Designing a nanobody against SixA

The target was the phosphohistidine phosphatase SixA from Paludisphaera, possibly just one domain of it. The site was a partly helical surface with neighbouring loops and a short stretch of strand.

Target sequence: MWELYIVRHGIAVDRGTPGIPDDERPLTPRGEKRMREVAAGLAALELPVDRIASSPLPRARRTAEILAHGLRMAADVEIAAVLRAESTARDVAEWLGLQPEAPLMIVGHNPTLDELLSLLLLDDPRALRFEFKKGGVACLRRPSSDGERHVLEWLAPPKLLRRLGDD

Starting nanobody: QVQLVESGGGLVQAGGSLRLSCAASGYTSSDNHRGWFRQAPGKEREGVAAMFLESGRTLYADSVKGRFTISRDKGKNTVYLQMDSLKPEDTATYYCAASEGSFFVNRFKQWGQGTQVTVSS

This is the structural model for those sequences.
Amino acid sequence: MWELYIVRHGIAVDRGTPGIPDDERPLTPRGEKRMREVAAGLAALELPVDRIASSPLPRARRTAEILAHGLRMAADVEIAAVLRAESTARDVAEWLGLQPEAPLMIVGHNPTLDELLSLLLLDDPRALRFEFKKGGVACLRRPSSDGERHVLEWLAPPKLLRRLGDD
Amino acid sequence: QVQLVESGGGLVQAGGSLRLSCAASGYTSSDNHRGWFRQAPGKEREGVAAMFLESGRTLYADSVKGRFTISRDKGKNTVYLQMDSLKPEDTATYYCAASEGSFFVNRFKQWGQGTQVTVSS
Repeated sequence: MWELYIVRHGIAVDRGTPGIPDDERPLTPRGEKRMREVAAGLAALELPVDRIASSPLPRARRTAEILAHGLRMAADVEIAAVLRAESTARDVAEWLGLQPEAPLMIVGHNPTLDELLSLLLLDDPRALRFEFKKGGVACLRRPSSDGERHVLEWLAPPKLLRRLGDD
Repeated sequence: QVQLVESGGGLVQAGGSLRLSCAASGYTSSDNHRGWFRQAPGKEREGVAAMFLESGRTLYADSVKGRFTISRDKGKNTVYLQMDSLKPEDTATYYCAASEGSFFVNRFKQWGQGTQVTVSS
């Protein structure tokens, strides 16, 4: 049994900003600051994860870099094309099935992450009425037995995590 | 319950090829997937390739894409892993695995004993 951490990237420059293609939108300075605060909150939980994979898009990649740094991960951020915005929840779930049997953090995009959470918990990408906030995190426990669904351990909006890091 | 036996491992020079076989025996009405995994000493076991038996759809780890090919002989209930352009970092024990679970929760419950692949530089 091991943990999966699902993270929606932090606050990025708005869509349609002149001069910035949608797939090149970076985190805003506020987005970076808030992600560092989220990372501090996650660090307080002493998570047993030392591996993080990210969408190749700049806003996700930068989110992952901030998290890896704040969590003191030894390994570099891995880039996984399947985590990009266009991928389906099914694509991501299939990719997860090939990953090493160890705790993993992934950084991606909505609506794919909302649908992934629903798919892993309920075997239906549209069953769960939930929306990840930017910088929000879910922790699932991955079953070791074939046919068992993931178990939701916790789900935290970014504000909760940032406040946890204040202490 | 399905039983899996791997064969075809061995020693090969970098740039060479090997073909692994995974013969399945036994029966299950919900047998959905076959996968190849590998584990190098001191590392976690990782997925290499998988096949959905009903559709024939295949998946590959990025590290092997374009070099490895998973295939099936339906008549013999055997799955193969063709490994081309082998590199020293492909050195590992290779395991065949089977899943009987949900299509969207790809957990492999049945495992073979493994076959060693060693790629010399």

All structures and outcomes here were computed, and none was checked experimentally. Numbering is sequential along each chain, without an antibody scheme. Every mutation was in the nanobody, and each mutant was built from and compared with the working design, the best up to that point.

1. Gly101→Asn, Phe104→Asn and Lys109→Tyr came out far behind in the prediction. No reliable binding pose emerged. Of these CDR3 residues, Phe104 had only grazed the target's Ala93 and Lys109 its Asp146, so the old contacts did not explain the loss.

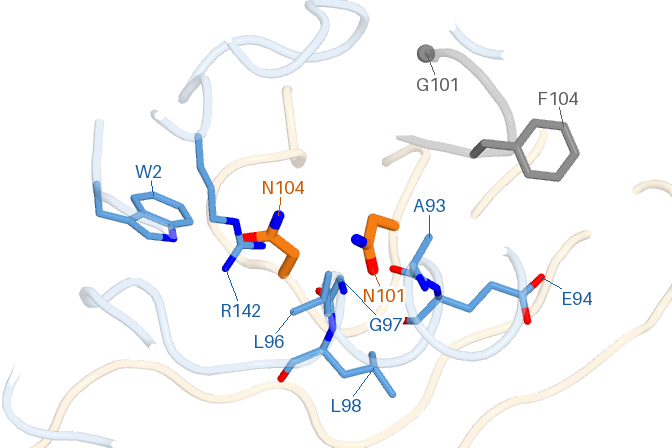
Phe104→Asn and Gly101→Asn laid onto the earlier pose near target Ala93, Glu94 and Gly97, with old side chains gray, new ones orange and target residues blue. These views use one predicted model apiece and draw its polar contacts as dashes; the text counts only contacts that most of the models share.

2. Arg57→Gly, Phe103→Leu and Asn106→Pro were predicted to weaken binding greatly. The model could not place this mutant confidently. Arg57, in CDR2, had formed salt bridges with the target's Asp91 and Glu94, while Phe103 had rested on its Arg90. Losing that charge pairing was one plausible cause.

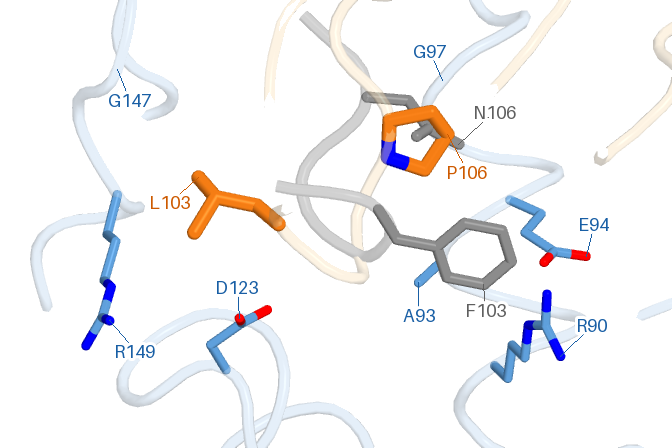
Asn106→Pro and Phe103→Leu near target Arg90, Glu94 and Asp123.

3. With Arg57→Ser and Lys109→Arg, predicted binding fell sharply. The pose was again uncertain. The mutation at 109 kept the charge of a marginal contact, so suspicion fell on the loss of Arg57's salt bridges.

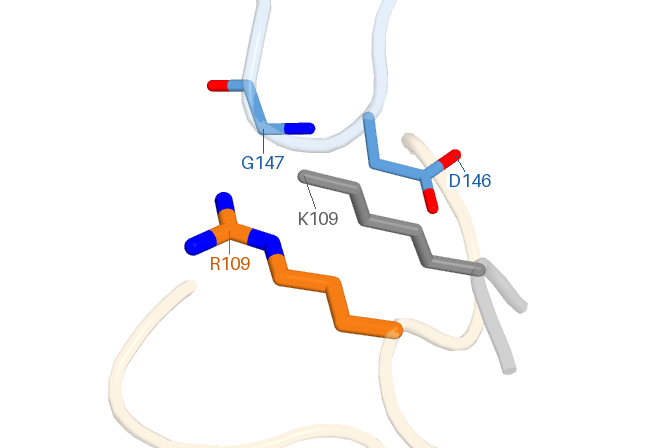
Lys109→Arg beside target Asp146 and Gly147.

4. Phe103→Asp and Asn106→Arg left the prediction about level. Asp103 gave up the target's Arg90 and sat near its like-charged Asp123. Arg106 gained a salt bridge to Asp123 and touched target Gly147, but approached the positive Arg149. These effects may have cancelled.

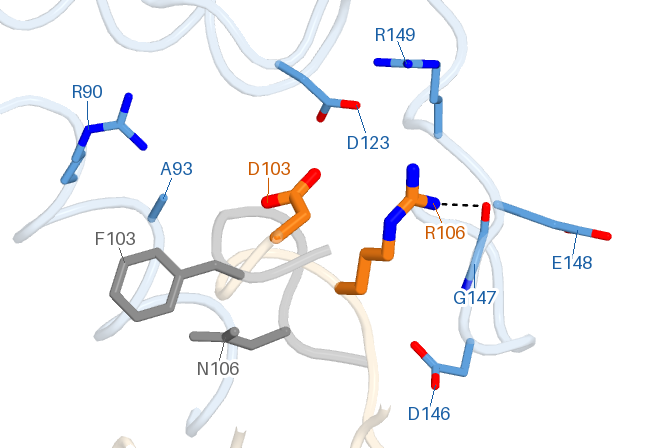
Asn106→Arg and Phe103→Asp among target Arg90, Asp123, Gly147 and Arg149.

5. Glu100→Tyr and Phe103→Leu made little predicted difference. Position 100 had no lasting contact either way. Leu103 traded the target's Arg90 for its hydrophobic Leu119, suggesting that an aromatic ring was dispensable here. The starting nanobody remained the working design.

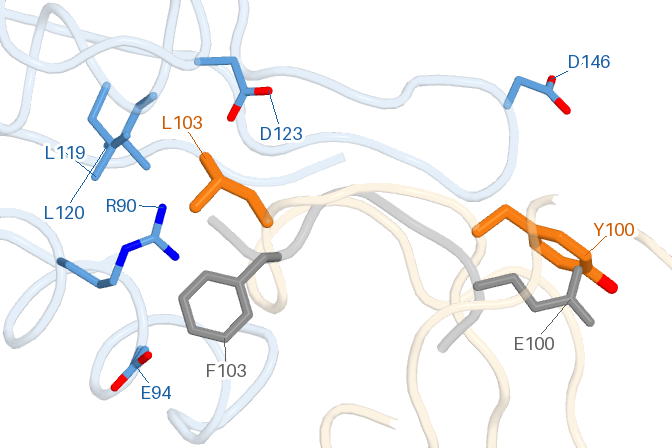
Phe103→Leu and Glu100→Tyr near target Arg90, Leu119 and Asp146.

6. Ser99→Asp and Arg107→Gln landed far behind in the prediction. No dependable pose was found. Ser99 had made no lasting contact and Arg107 had only brushed target Gly147. Making CDR3 more negative near an acidic target loop may have hurt.

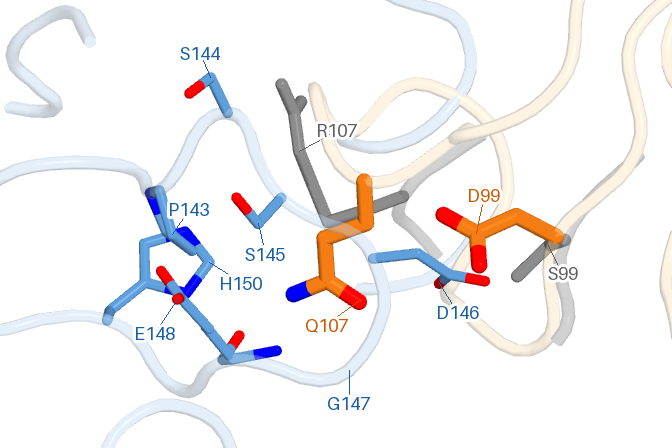
Arg107→Gln and Ser99→Asp laid onto the earlier pose, by target Asp146, Gly147 and Glu148.

7. Phe52→Arg, Phe103→Arg and Asn106→Pro were predicted to strengthen binding greatly. Phe52 had simply leaned on the target's Glu94, whereas Arg52 formed salt bridges with Asp91 and Glu94, a good match for this acidic helix. Pro106 also settled against Glu94, although both new arginines lay near the target's positive Arg90. The pose shifted: the nanobody's His33 hydrogen-bonded to Glu94, its Phe37 met target Leu98, and its Arg45 lost its bonds to target Glu101. The credit could not be divided, and all three mutations entered the working design.

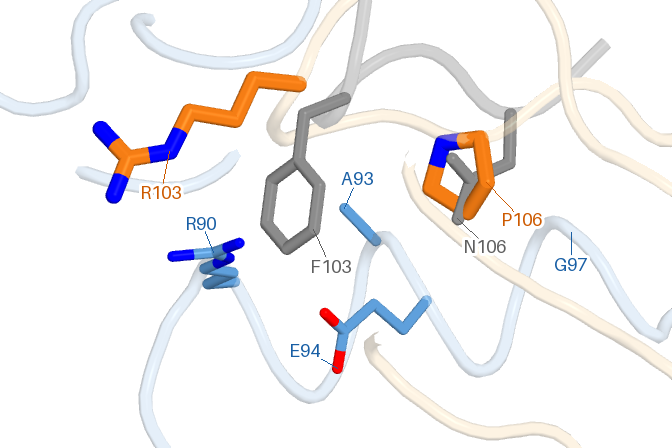
Asn106→Pro and Phe103→Arg near target Arg90, Ala93 and Glu94.

8. Arg57→Asn and Lys109→Arg came out roughly even in the prediction. Asn57 lost the salt bridge to target Asp91. Arg109 kept lysine's bridge to target Glu101 and added a hydrogen bond to the Ser144 backbone. Arg57 perhaps mattered less now that Arg52 served the same acids. Neither mutation was kept.

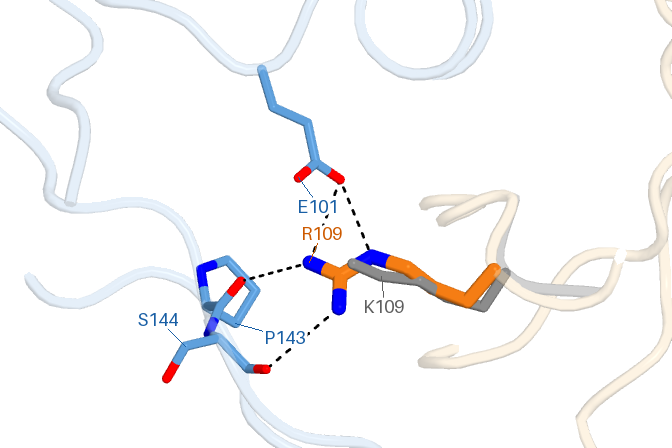
Lys109→Arg beside target Glu101, Pro143 and Ser144.

9. Pro106→Ile and Arg107→Ser weakened predicted binding by a wide margin. Ile106 still lay against target Glu94. Arg107 had hydrogen-bonded to the target backbone from Pro143 to Ser145, and the short serine only grazed Gly147. That lost reach was the likelier cause, though proline's rigidity may also have counted.

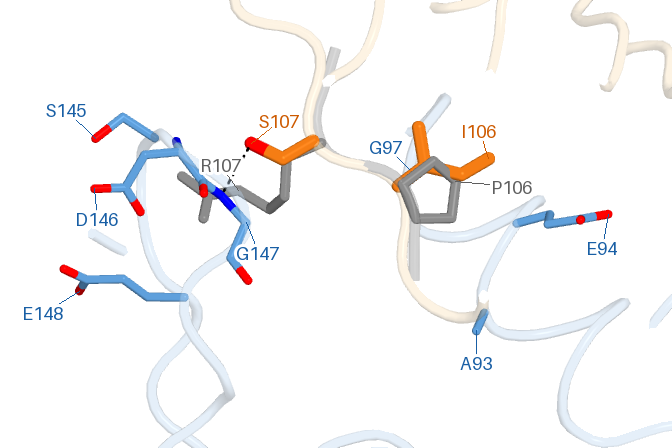
Arg107→Ser and Pro106→Ile with target Glu94, Ser145 and Gly147.

10. Arg52→Lys, Arg107→Lys and Phe108→Asp put the mutant far behind in the prediction. It had no convincing pose. Lysine kept the charge but lacked arginine's broad hydrogen-bonding group, while aspartate replaced a ring that had covered target Gly97. Any of these could have been responsible.

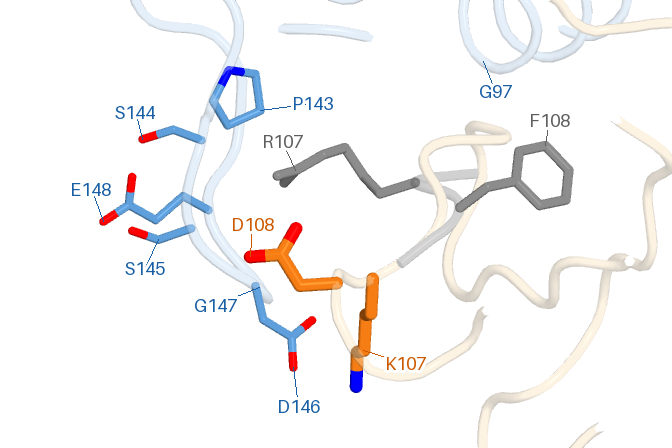
Arg107→Lys and Phe108→Asp laid onto the earlier pose, near target Gly97, Pro143 and Asp146.

11. Asp31→Ile and Phe104→Ala came out ahead in the prediction. Position 31, in CDR1, had no lasting contact before or after. Ala104 kept the contact with target Leu119 but left Arg90. The smaller side chain may have let CDR3 settle, since Arg103 gained a salt bridge to target Asp123. The nanobody's Asp62 also reached target Ala80, while its Arg52 let go of Asp91. Both mutations were carried forward.

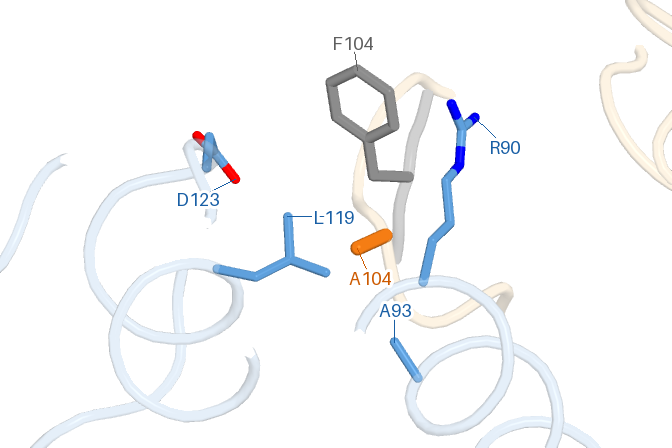
Phe104→Ala among target Arg90, Leu119 and Asp123.

12. Gly101→Ser and Lys109→Arg were predicted to strengthen binding. Where glycine had made no lasting contact, Ser101 hydrogen-bonded to the backbone of target Asp146. Lys109 had paired with Asp146, and Arg109 bridged to target Glu101 as well, plausibly helped by its wider charged group. This mutant became the working design.

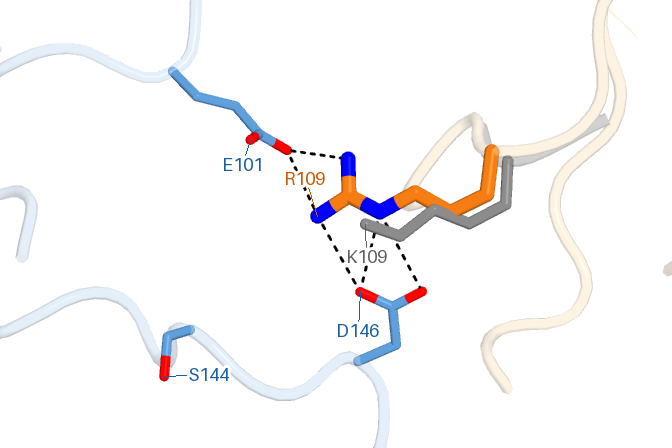
Lys109→Arg with target Glu101, Ser144 and Asp146.

13. Predicted binding was much weaker with Arg52→Pro and Pro106→Gln. Both old residues had engaged target Glu94, by a salt bridge and by packing respectively, and both replacements only skimmed it. The nanobody's Ser101 also lost its hydrogen bond, suggesting that the disturbance spread along CDR3.

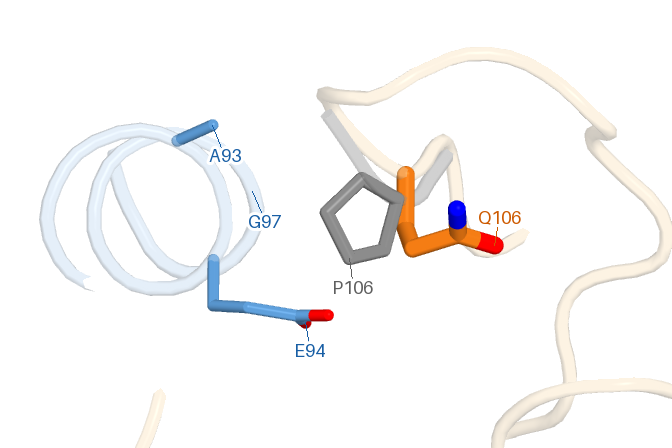
Pro106→Gln near target Ala93, Glu94 and Gly97.

14. Arg52→Tyr, Arg57→Tyr and Arg103→Gly came out behind in the prediction. Tyr52 scarcely reached target Glu94, and Gly103 gave up the salt bridge to Asp123 and the hydrogen bond to the Gly147 backbone. Tyr57 swapped its salt bridge with target Asp91 for a hydrogen bond and lay against Glu94, perhaps softening the loss of positive charge.

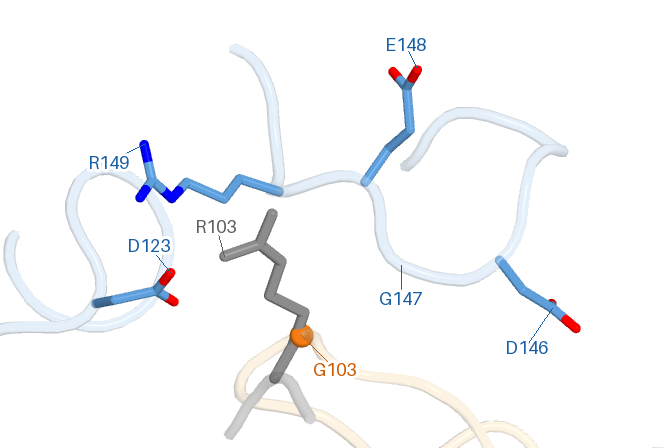
Arg103→Gly by target Asp123, Gly147 and Arg149.

15. Arg103→His, Ala104→Asn and Phe108→Ile were predicted to weaken binding severely. His103 touched target Asp123 without a salt bridge, the polar Asn104 barely met Leu119, and Ile108 left Gly97. The pose shifted, and the framework's Phe37 and Asp62 lost contacts, so the damage could not be assigned to one position.

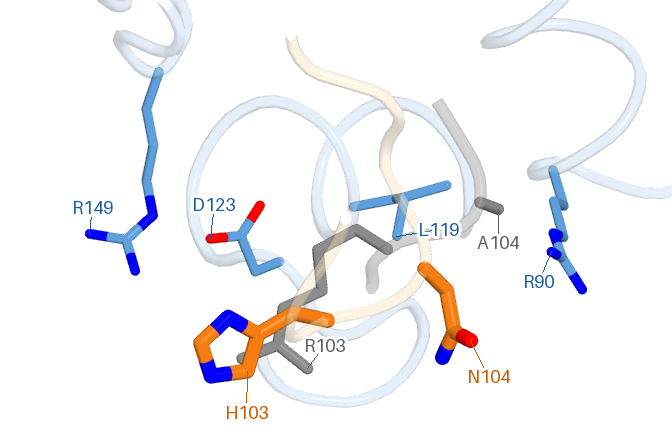
Arg103→His and Ala104→Asn near target Arg90, Leu119 and Asp123, with the old binder laid onto the new pose.

16. For Arg52→Leu and Leu59→Asp, the prediction dropped steeply. Leu52 could not keep the salt bridge to target Glu94. Leu59 had nestled against the target's Glu94, Trp95 and Leu98, and aspartate replaced that packing with a like charge next to Glu94. Both mutations probably clashed with this helix's chemistry.

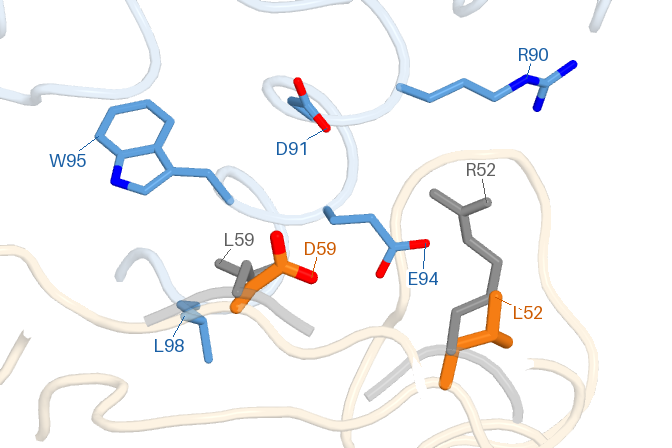
Leu59→Asp and Arg52→Leu against target Glu94, Trp95 and Leu98.

17. Ala104→Arg, Arg107→Asn and Phe108→Tyr finished far behind in the prediction. Arg104 kept target Leu119 and added hydrogen bonds with Asp123, but came close to the positive Arg90. Tyr108 still covered target Gly97. Asn107 lost the salt bridges to the target's Glu101 and Asp146 and the hydrogen bond to Pro143, probably the costliest change.

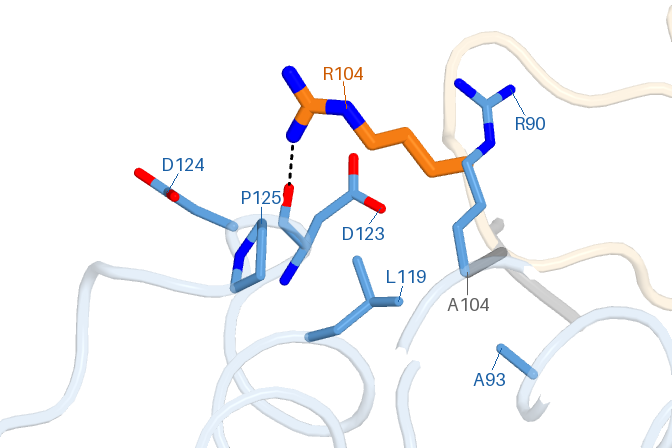
Ala104→Arg near target Arg90, Leu119 and Asp123.

The best design overall was mutant 12, which came out far ahead of the start with a confidently predicted interface. It carried Asp31→Ile, Phe52→Arg, Gly101→Ser, Phe103→Arg, Phe104→Ala, Asn106→Pro and Lys109→Arg.

Final sequence: QVQLVESGGGLVQAGGSLRLSCAASGYTSSINHRGWFRQAPGKEREGVAAMRLESGRTLYADSVKGRFTISRDKGKNTVYLQMDSLKPEDTATYYCAASESSRAVPRFRQWGQGTQVTVSS

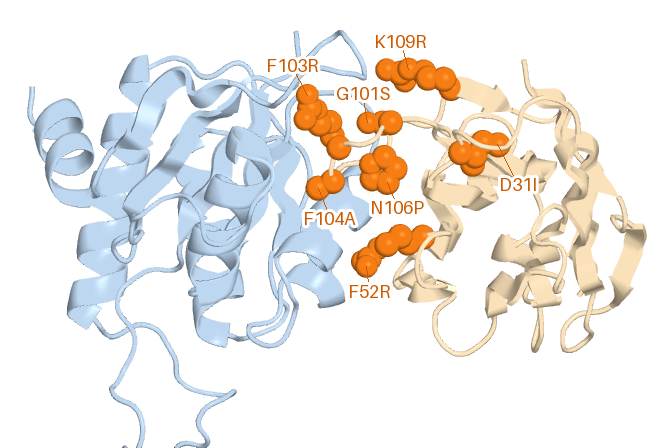
The final complex, with the target pale blue, the nanobody pale orange and side chains that differ from the start as orange spheres.

Mutations always came in groups, so preferences at single positions remained inferences. The predictions favored arginines facing the target's acids: nanobody position 52 at Glu94, 103 at Asp123, and 107 and 109 at Glu101 and Asp146. Arg57, opposite target Asp91, appeared important at first but replaceable later.

Around those charges, the predictions favored hydrophobic packing, with Leu59 on the target's Trp95 and Leu98, Pro106 on its Glu94, Phe108 over its Gly97 and a small Ala104 beside its Leu119. Ser101 supplied a short hydrogen-bonding side chain for the target's Asp146 backbone. The changes to avoid, by these predictions, were replacing Arg52 or Arg107, which lost ground every time, and putting aspartate at nanobody position 59, 99 or 108 against this acid-rich surface.